A phenylalanine near the end of the target chain stands out as the one aromatic side chain in a site rich in glycine, alanine and leucine. The target is an outer membrane protein beta-barrel domain protein from Calidithermus, possibly just one domain of it, and the partner is a 72-residue minibinder. All structures and binding effects here come from computation, not experiment.

Target: MQRVVVLALLGFFGLGQAQTFSLGGSLSAGSGSATTLEASLLLTAGDLLRAGPLGLDARAEANLLVAEGLGFSVGLAALATFGLEAFTAYAGPQLNAGVVPSGLTFGAVAGARYAIAPRAQAFGEVNFLFTQPLAWRLRAGVQFGF

Starting design: SKELAYRVVGDAIDRKLELAEEALADEPDEDFERVKSVLRFQVRFAGAVVGDDDEDSRRALADILRKIDRAR

Computed backbone of the complex, before any changes:
């Protein structure tokens, strides 16, 4: 499987197509067993695949959770996108790896972003965490293309 | 704690303002003001989540909002 991953990366890179990249920041709050503030830094590789209005984004994130103490996690998401002019809806799976405290959580993302300037987009999304019981976080942020 | 939460919010806003100033360096002020409006919303969202029922919290929120207002 390592060779398949390497070949996929080389094939993607060898397409010669400029990818969009965005760096964003968000604030979120959860409604599960505790209401907490979370600040996130998000890096999105946009339009890894594109078929008309449909696309695929990959996103990495680092999250600082402020609750009774500090928590830190990192995450990855694969997001199917549907774009209509300035508006893009997206949804897909996510994986979150807690560093402090440690732990692995699967989940899903659903959200939308809106272009507010050529290189700036506002976004809002909900993150579902497949815990027992199911948890969710409401996230609002801004991202910048480069 | 509320103090820590608002410190995190403030730092997050600082980073977003730095990114916005770089990303929108060649853009008209109108575009930058739209970003500032989104940031103000995020700060008020944070205030609703964390709570602003004490003077220290209200002062912290006001300071963050003032920082956004004064940006570029």
């Amino acid at each position: 499987m390592q060779r398949v991953v390497v070949l996929a990366l080389l094939g993607f890179f060898g397409l010669g197509q400029a990818q969009t990249f965005s760096l964003g920041g968000s604030l979120s709050a959860g409604s599960g067993s505790a209401t907490t503030l979370e600040a996130s830094l998000l890096l999105t590789a946009g339009d890894l695949l594109r078929a008309g209005p449909l696309g695929l984004d990959a996103r990495a994130e680092a999250n600082l959770l402020v609750a009774e103490g500090l928590g830190f996690s990192v995450g990855l998401a694969a997001l199917a996108t549907f774009g209509l002019e300035a508006f893009t809806a997206y949804a897909g799976p996510q994986l979150n790896a807690g560093v402090v405290p440690s732990g692995l959580t699967f989940g899903a993302v659903a959200g939308a972003r809106y272009a507010i300037a050529p290189r700036a987009q506002a976004f809002g999304e909900v993150n579902f965490l497949f815990t027992q019981p199911l948890a969710w976080r409401l996230r609002a942020g801004v991202q910048f293309g480069f | 704690s509320k103090e820590l939460a608002y410190r995190v919010v403030g730092d997050a806003i600082d980073r977003k303002l730095e990114l916005a100033e770089e990303a929108l360096a060649d853009e008209p002020d109108e575009d930058f003001e739209r970003v500032k409006s989104v940031l103000r919303f995020q700060v008020r969202f944070a205030g609703a989540v964390v709570g602003d029922d004490d003077e220290d919290s209200r002062r912290a929120l006001a300071d963050i909002l003032r920082k956004i207002d004064r940006a570029r």

That phenylalanine is F144. The binder lays two helices across the target's strands, surrounding F144 with L19, A20, A23 and L24 from helix 1 and V35 from helix 2. Each variant is made from, and compared with, the best design so far, called the working design.

## Variant 1: the connecting loop

E27M ranks far lower. In the loop between the binder's helices, E27 rests against target P118, whereas methionine only grazes target A117 and A120. Binder A23 also leaves F144, although L24 and D26 pick up target R119, the latter through a salt bridge. A hydrophobic side chain may suit this turn poorly, and the starting design stays.

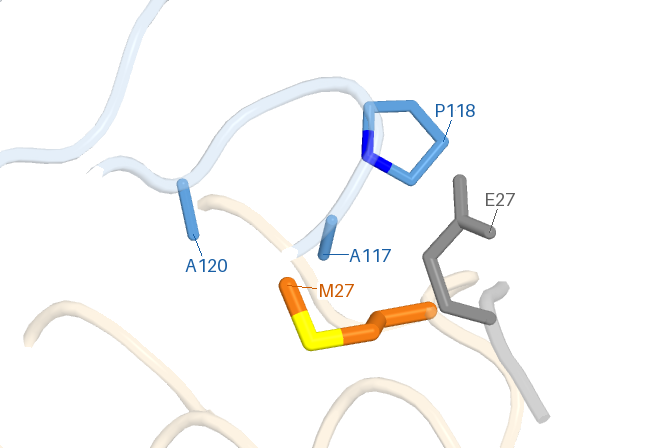
E27M beside target A117, P118 and A120, with the old side chain gray, the new one orange and target residues blue. Each close-up shows one of several predicted models, with close polar atoms joined by dashes; only those that persist from model to model count as bonds in the text.

## Variant 2: a shorter amide

Q42N leaves the ranking about where it was. From helix 2, Q42 packs against target A140 and G141 and hydrogen-bonds to the G141 backbone. Asparagine bonds to the A140 backbone instead and leans on target L27. One backbone partner seems as good as the other, and glutamine is kept.

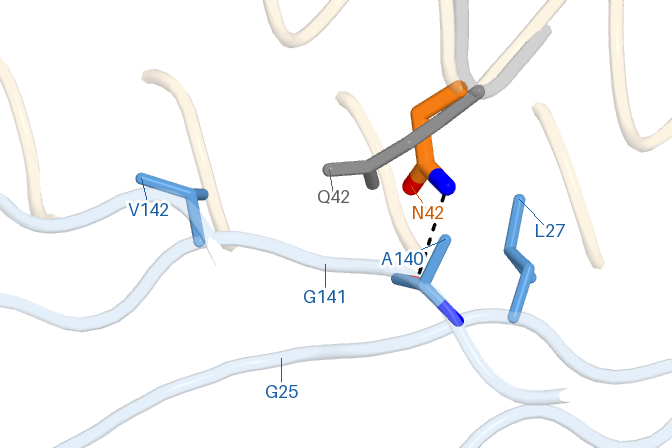
Q42N with target G25, L27, A140, G141 and V142.

## Variant 3: the N-terminus and both helices

S1P/L24M/D31E/R34H is much less likely to bind, by the model. Beforehand, binder S1 brushes target V66 and A67, L24 touches F144, D31 lies on target A117, and R34 bonds to the backbone of target I116. The variant cannot be placed reliably on the target, so there are no new contacts to interpret and no single mutation to blame. The set is dropped.

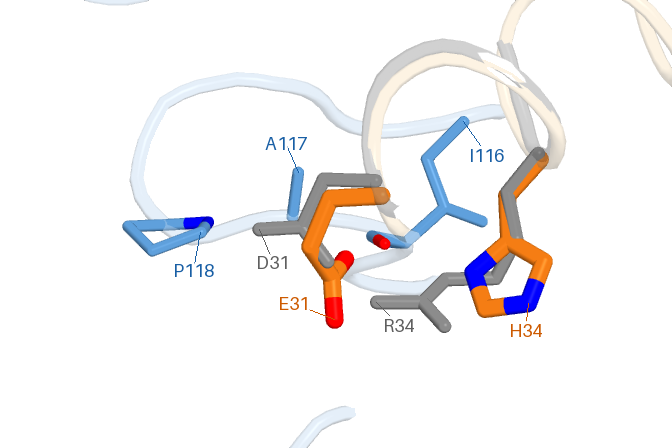
R34H and D31E near target I116, A117 and P118, with the variant laid onto the earlier design's pose.

## Variant 4: arginine in helix 1

R15L brings a predicted gain. The arginine has no stable partner on the target, while leucine just reaches target L41. Binder K16 meanwhile loses its hydrogen bond to the backbone of target G25. So light a new contact explains little, and the benefit may lie in removing a charge beside a greasy surface. R15L enters the working design.

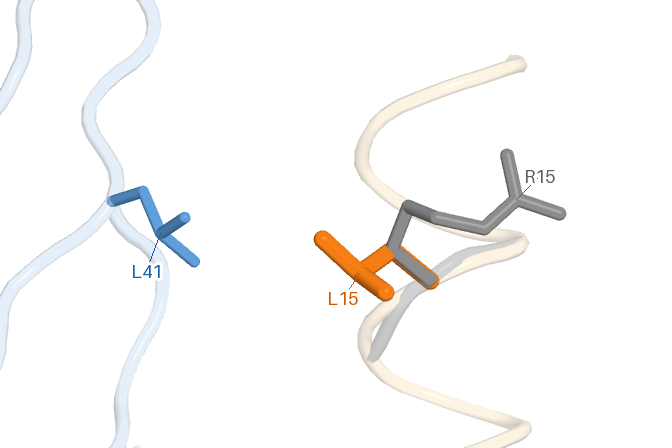
R15L next to target L41.

## Variant 5: larger side chains

A23F/L24I/F41Y/V50I ranks lower. Binder F23 keeps the contact with target F144 and adds F146, but I24 shifts from F144 to target R119. In helix 2, Y41 loses the phenylalanine's faint touch on target A140, I50 loosens on target L37, and V35 leaves target I116. The extra aromatic contact apparently cannot cover these losses, though the mutations cannot be judged separately. None is kept.

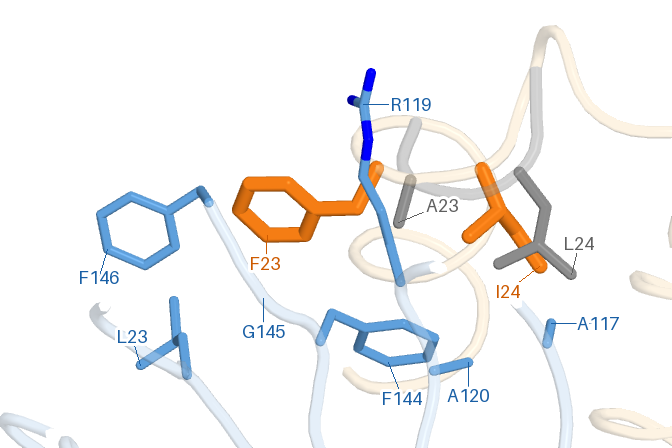
A23F and L24I among target L23, A117, R119, A120, F144, G145 and F146.

## Variant 6: early helix 1 and late helix 2

With S1A/A5P/V9F/V50L, the predicted loss is large. Binder F9 packs on target L27 and L37, which valine only skims, and L50 still holds L37. However, A1 drifts from the target, P5 merely brushes target V66, and binder F45 loses target S28. Proline lacks the amide hydrogen that a helix needs, making A5P a plausible but unproven culprit. The working design stands.

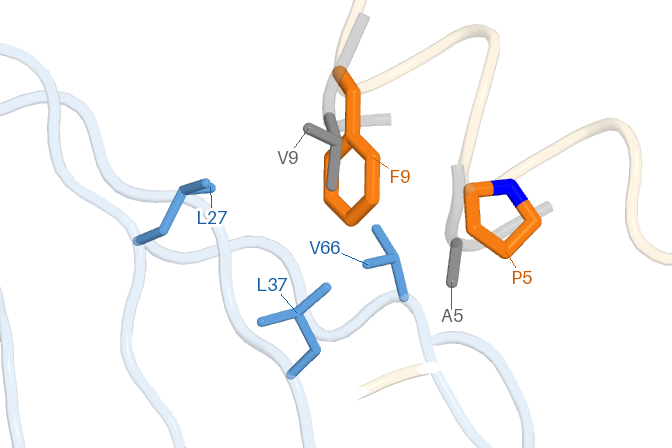
V9F and A5P with target L27, L37 and V66.

## Variant 7: a ring in helix 2

F45L makes binding less likely, by the model. The binder's phenylalanine lies on target S28 and L138, while leucine finds no lasting contact. Hydrophobicity alone seems insufficient here, probably because the smaller side chain cannot span the gap to the strands. F45 stays.

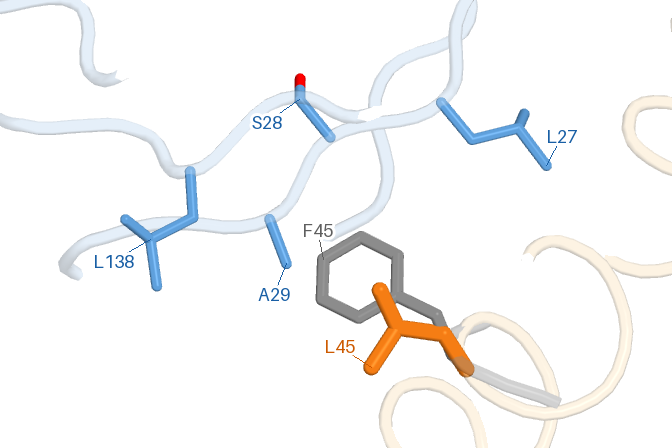
F45L facing target L27, S28, A29 and L138.

## Variant 8: alanine against F144

A20V drops far down the ranking. Valine touches target F144 just as alanine does, but other binder residues shift: L24 leaves F144, K16 leaves target V142, and R34 stops packing on target I116. Hydrogen bonds gained from K16 and Q42 to the target backbone do not make up for it. Valine's branch next to the main chain may wedge this tight corner apart. Alanine is retained.

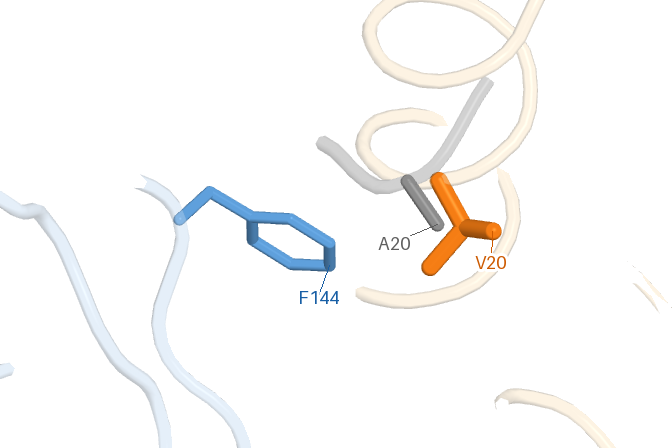
A20V against target F144.

## Variant 9: lysine over the strands

K16M ranks higher. Lysine packs on target G25 and V142, and methionine covers target G24 and G25. Binder F41 settles onto target A140, and Q42 moves its hydrogen bond from the G141 backbone to that of A140. Glycines leave a shallow hollow in a sheet, which a flexible, uncharged side chain can presumably fill without the cost of burying a charge. K16M is carried forward.

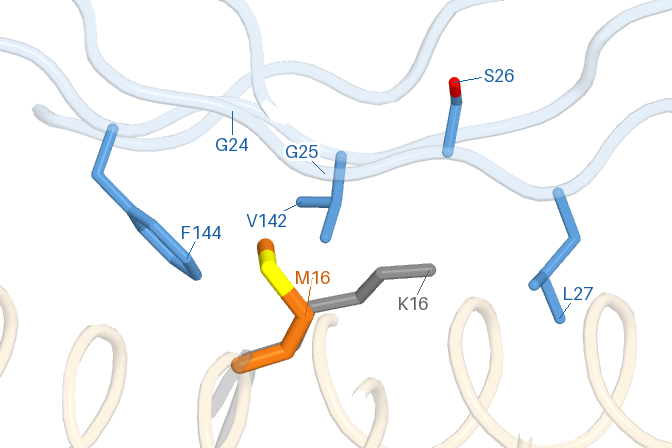
K16M over target G24, G25, S26, L27, V142 and F144.

## Variant 10: arginine in helix 2

R34G makes no appreciable predicted difference. Arginine both packs on target I116 and bonds to its backbone, while glycine hardly reaches it. Binder L24 gains target A117, and F45 loses target L138. The hydrogen bond therefore looks dispensable, but with nothing gained the working design keeps R34.

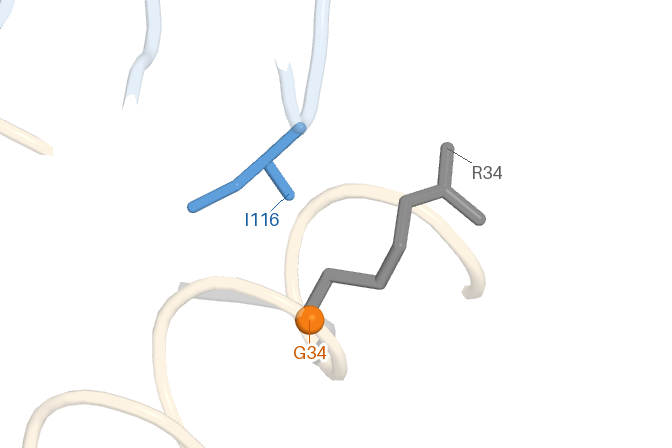
R34G beside target I116.

## Variant 11: along both helices

A12Y/L19M/D31L/Q42E is more likely to bind, by the model. Where A12 only grazes target L27, tyrosine lies across target G25, S26 and L27 and bonds to the backbone of G25 and S26. Binder M19 adds target G24 to the leucine's contacts with L23 and F144, and L31 replaces a charge against target A117. E42 still packs on target A140 but moves its hydrogen bond to the L27 backbone.

Elsewhere, binder L24, V38 and A46 gain target A117, V142 and L37, respectively, while M16 loses G24 and F45 loses L138. The tyrosine makes the most conspicuous new contacts, but credit belongs to the group, and the whole set joins the working design.

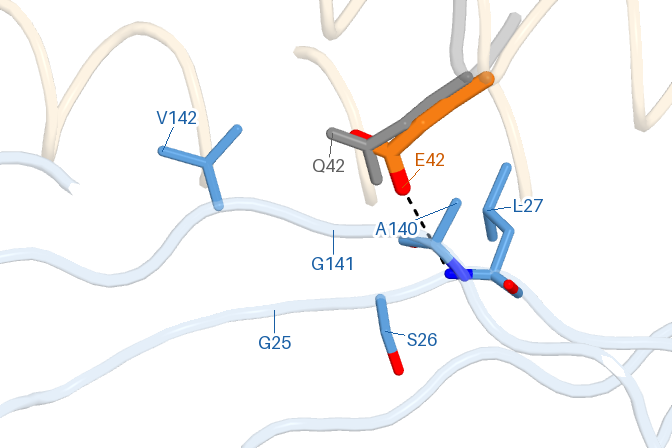
Q42E with target G25, S26, L27, A140, G141 and V142.

## Variant 12: a shorter acid

E42D ranks about level. Aspartate gives up the glutamate's hydrogen bond to target L27 and its contact with A140, and simply rests against L27. That bond apparently contributes little by itself. E42 remains.

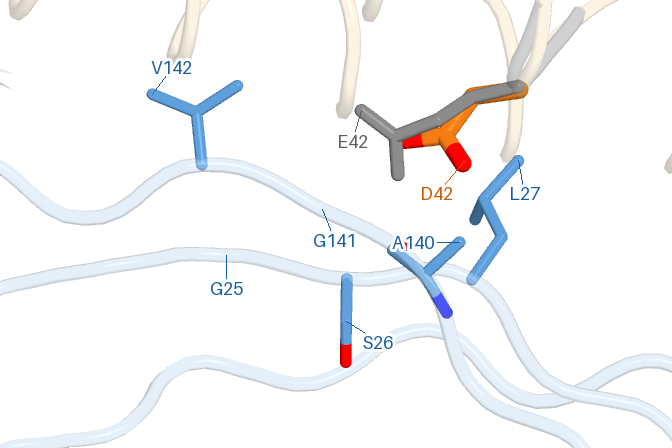
E42D near target G25, S26, L27, A140, G141 and V142.

## Variant 13: one ring in, one ring out

For A5F/M19V/A20Q/F45S, the prediction is essentially unchanged. Binder F5 spreads over target T35, T36, L37 and V66, where alanine is scarcely in touch, while S45 abandons the phenylalanine's patch on target L27, S28 and A29. V19 loses target G24, but both it and Q20 still meet F144.

The new ring may offset the missing one, though the group cannot prove it. Glutamine's tolerance at position 20 also suggests that valine's earlier trouble is about shape more than size. The set is not adopted.

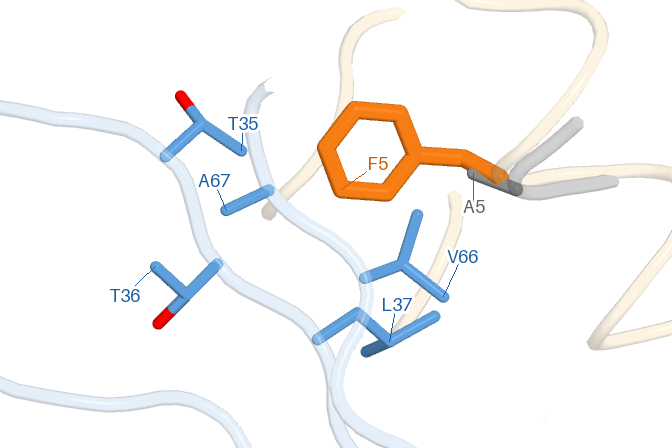
A5F with target T35, T36, L37, V66 and A67.

## Variant 14: trimming the middle of helix 2

V38A yields neither a predicted gain nor a loss. Valine packs on target A122 and V142, both of which alanine only skims. Binder E42 gains target G141, and F45 trades target A29 for L138, so small adjustments may absorb the change. V38 is kept.

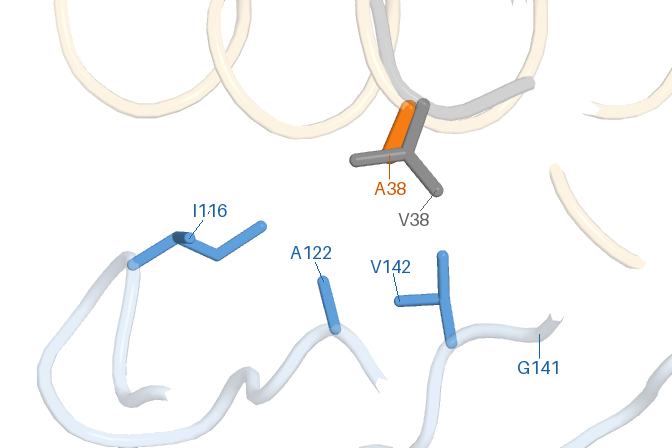
V38A facing target I116, A122, G141 and V142.

## Variant 15: trimming the end of helix 2

The ranking holds steady with V50A. Alanine loses the valine's contact with target L37, while binder E42 gains some packing on target L27. This contact at the rim of the interface appears to count for little. The working design is unchanged.

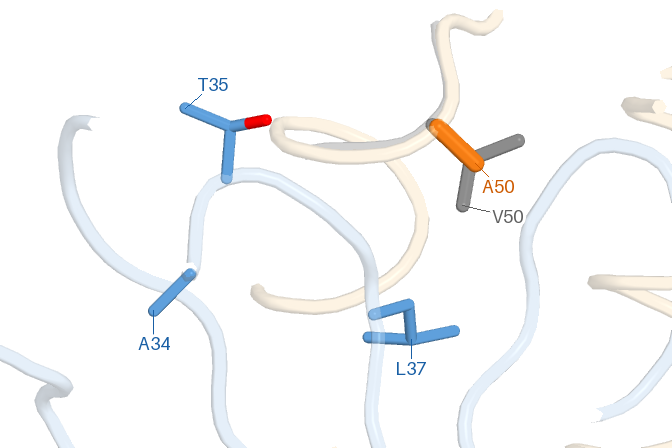
V50A near target A34, T35 and L37.

## Variant 16: rearranging the aromatics

Y12V/E42Q/F45L/V50W carries a large predicted loss. Binder V12 forfeits the tyrosine's packing and hydrogen bonds along target G25 to L27 and only brushes A39. L45 again finds no stable contact. Q42 returns to the backbone of target A140, W50 stays on target L37, and a new salt bridge from binder E22 to target R119 fails to rescue the variant. Removing both rings from the strands is a likely cause, although only F45L has been tested alone. The set is discarded.

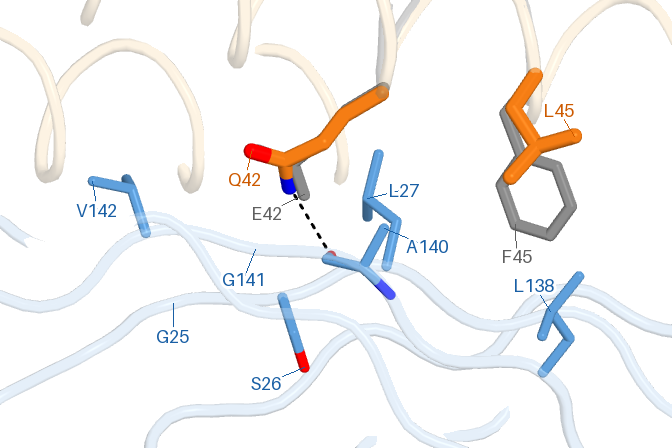
E42Q and F45L with target G25, S26, L27, L138, A140, G141 and V142.

## Variant 17: back to the loop

E27D is about as likely to bind as the working design, by the model. Aspartate only just reaches target P118, against which glutamate packs. Since loosening this contact costs nothing evident, methionine's poor showing here more likely reflects the loss of an acidic, polar side chain. E27 stays.

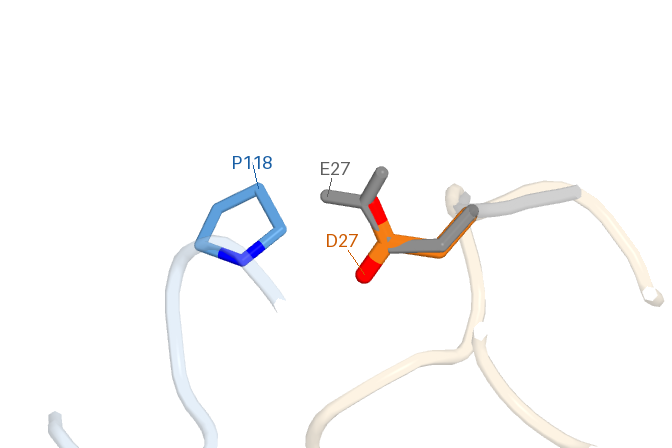
E27D beside target P118.

## Variant 18: methionine or leucine

M16L ranks much the same. In the current pose, methionine touches target G25 and V142. Leucine keeps only G25, and binder V38 also lets go of V142. The tie suggests that being nonpolar matters more here than methionine's exact shape. M16 is retained.

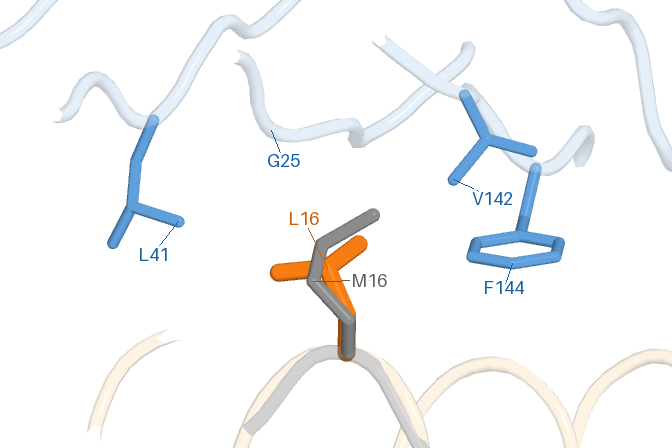
M16L with target G25, L41, V142 and F144.

## The final design

The best design is variant 11, which carries A12Y/R15L/K16M/L19M/D31L/Q42E. It ranks far higher than the start, and its interface is predicted with confidence.

Final design: SKELAYRVVGDYIDLMLEMAEEALADEPDELFERVKSVLRFEVRFAGAVVGDDDEDSRRALADILRKIDRAR

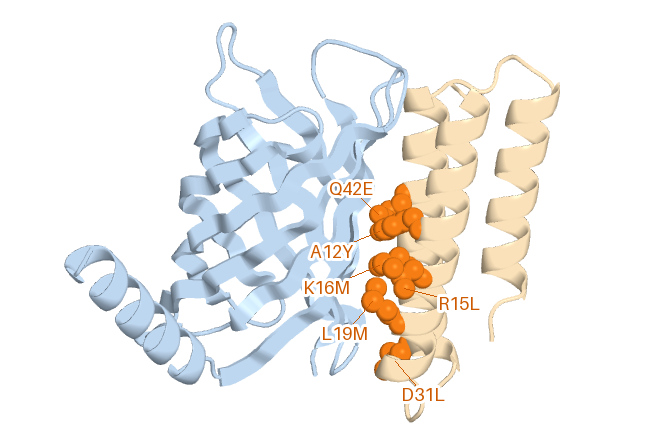
The whole final complex, with the target pale blue, the binder pale orange and the side chains that differ from the start as orange spheres.

## What the target wants

The predictions favor a largely nonpolar face laid closely across the target's strands. The clearest evidence is at binder positions 15 and 16, where replacing positive charges helps: leucine suits 15, and methionine or leucine suits 16. Aromatic rings are favored over the stretch from target G25 to A29, with phenylalanine preferred to leucine at binder position 45, and tyrosine at 12 supported only by grouped mutations. M19 and L31 likewise arrive only as part of a group.

Around target F144, the model favors keeping the snug cluster of binder M19, A20, A23, L24 and V35, and the loop does best with an acid at 27. Position 42 accepts various amides and acids, while 34, 38 and 50 can each be trimmed with little predicted effect. The things to avoid are valine at 20, methionine at 27, losing the ring at 45 without compensation and, more tentatively, proline within helix 1.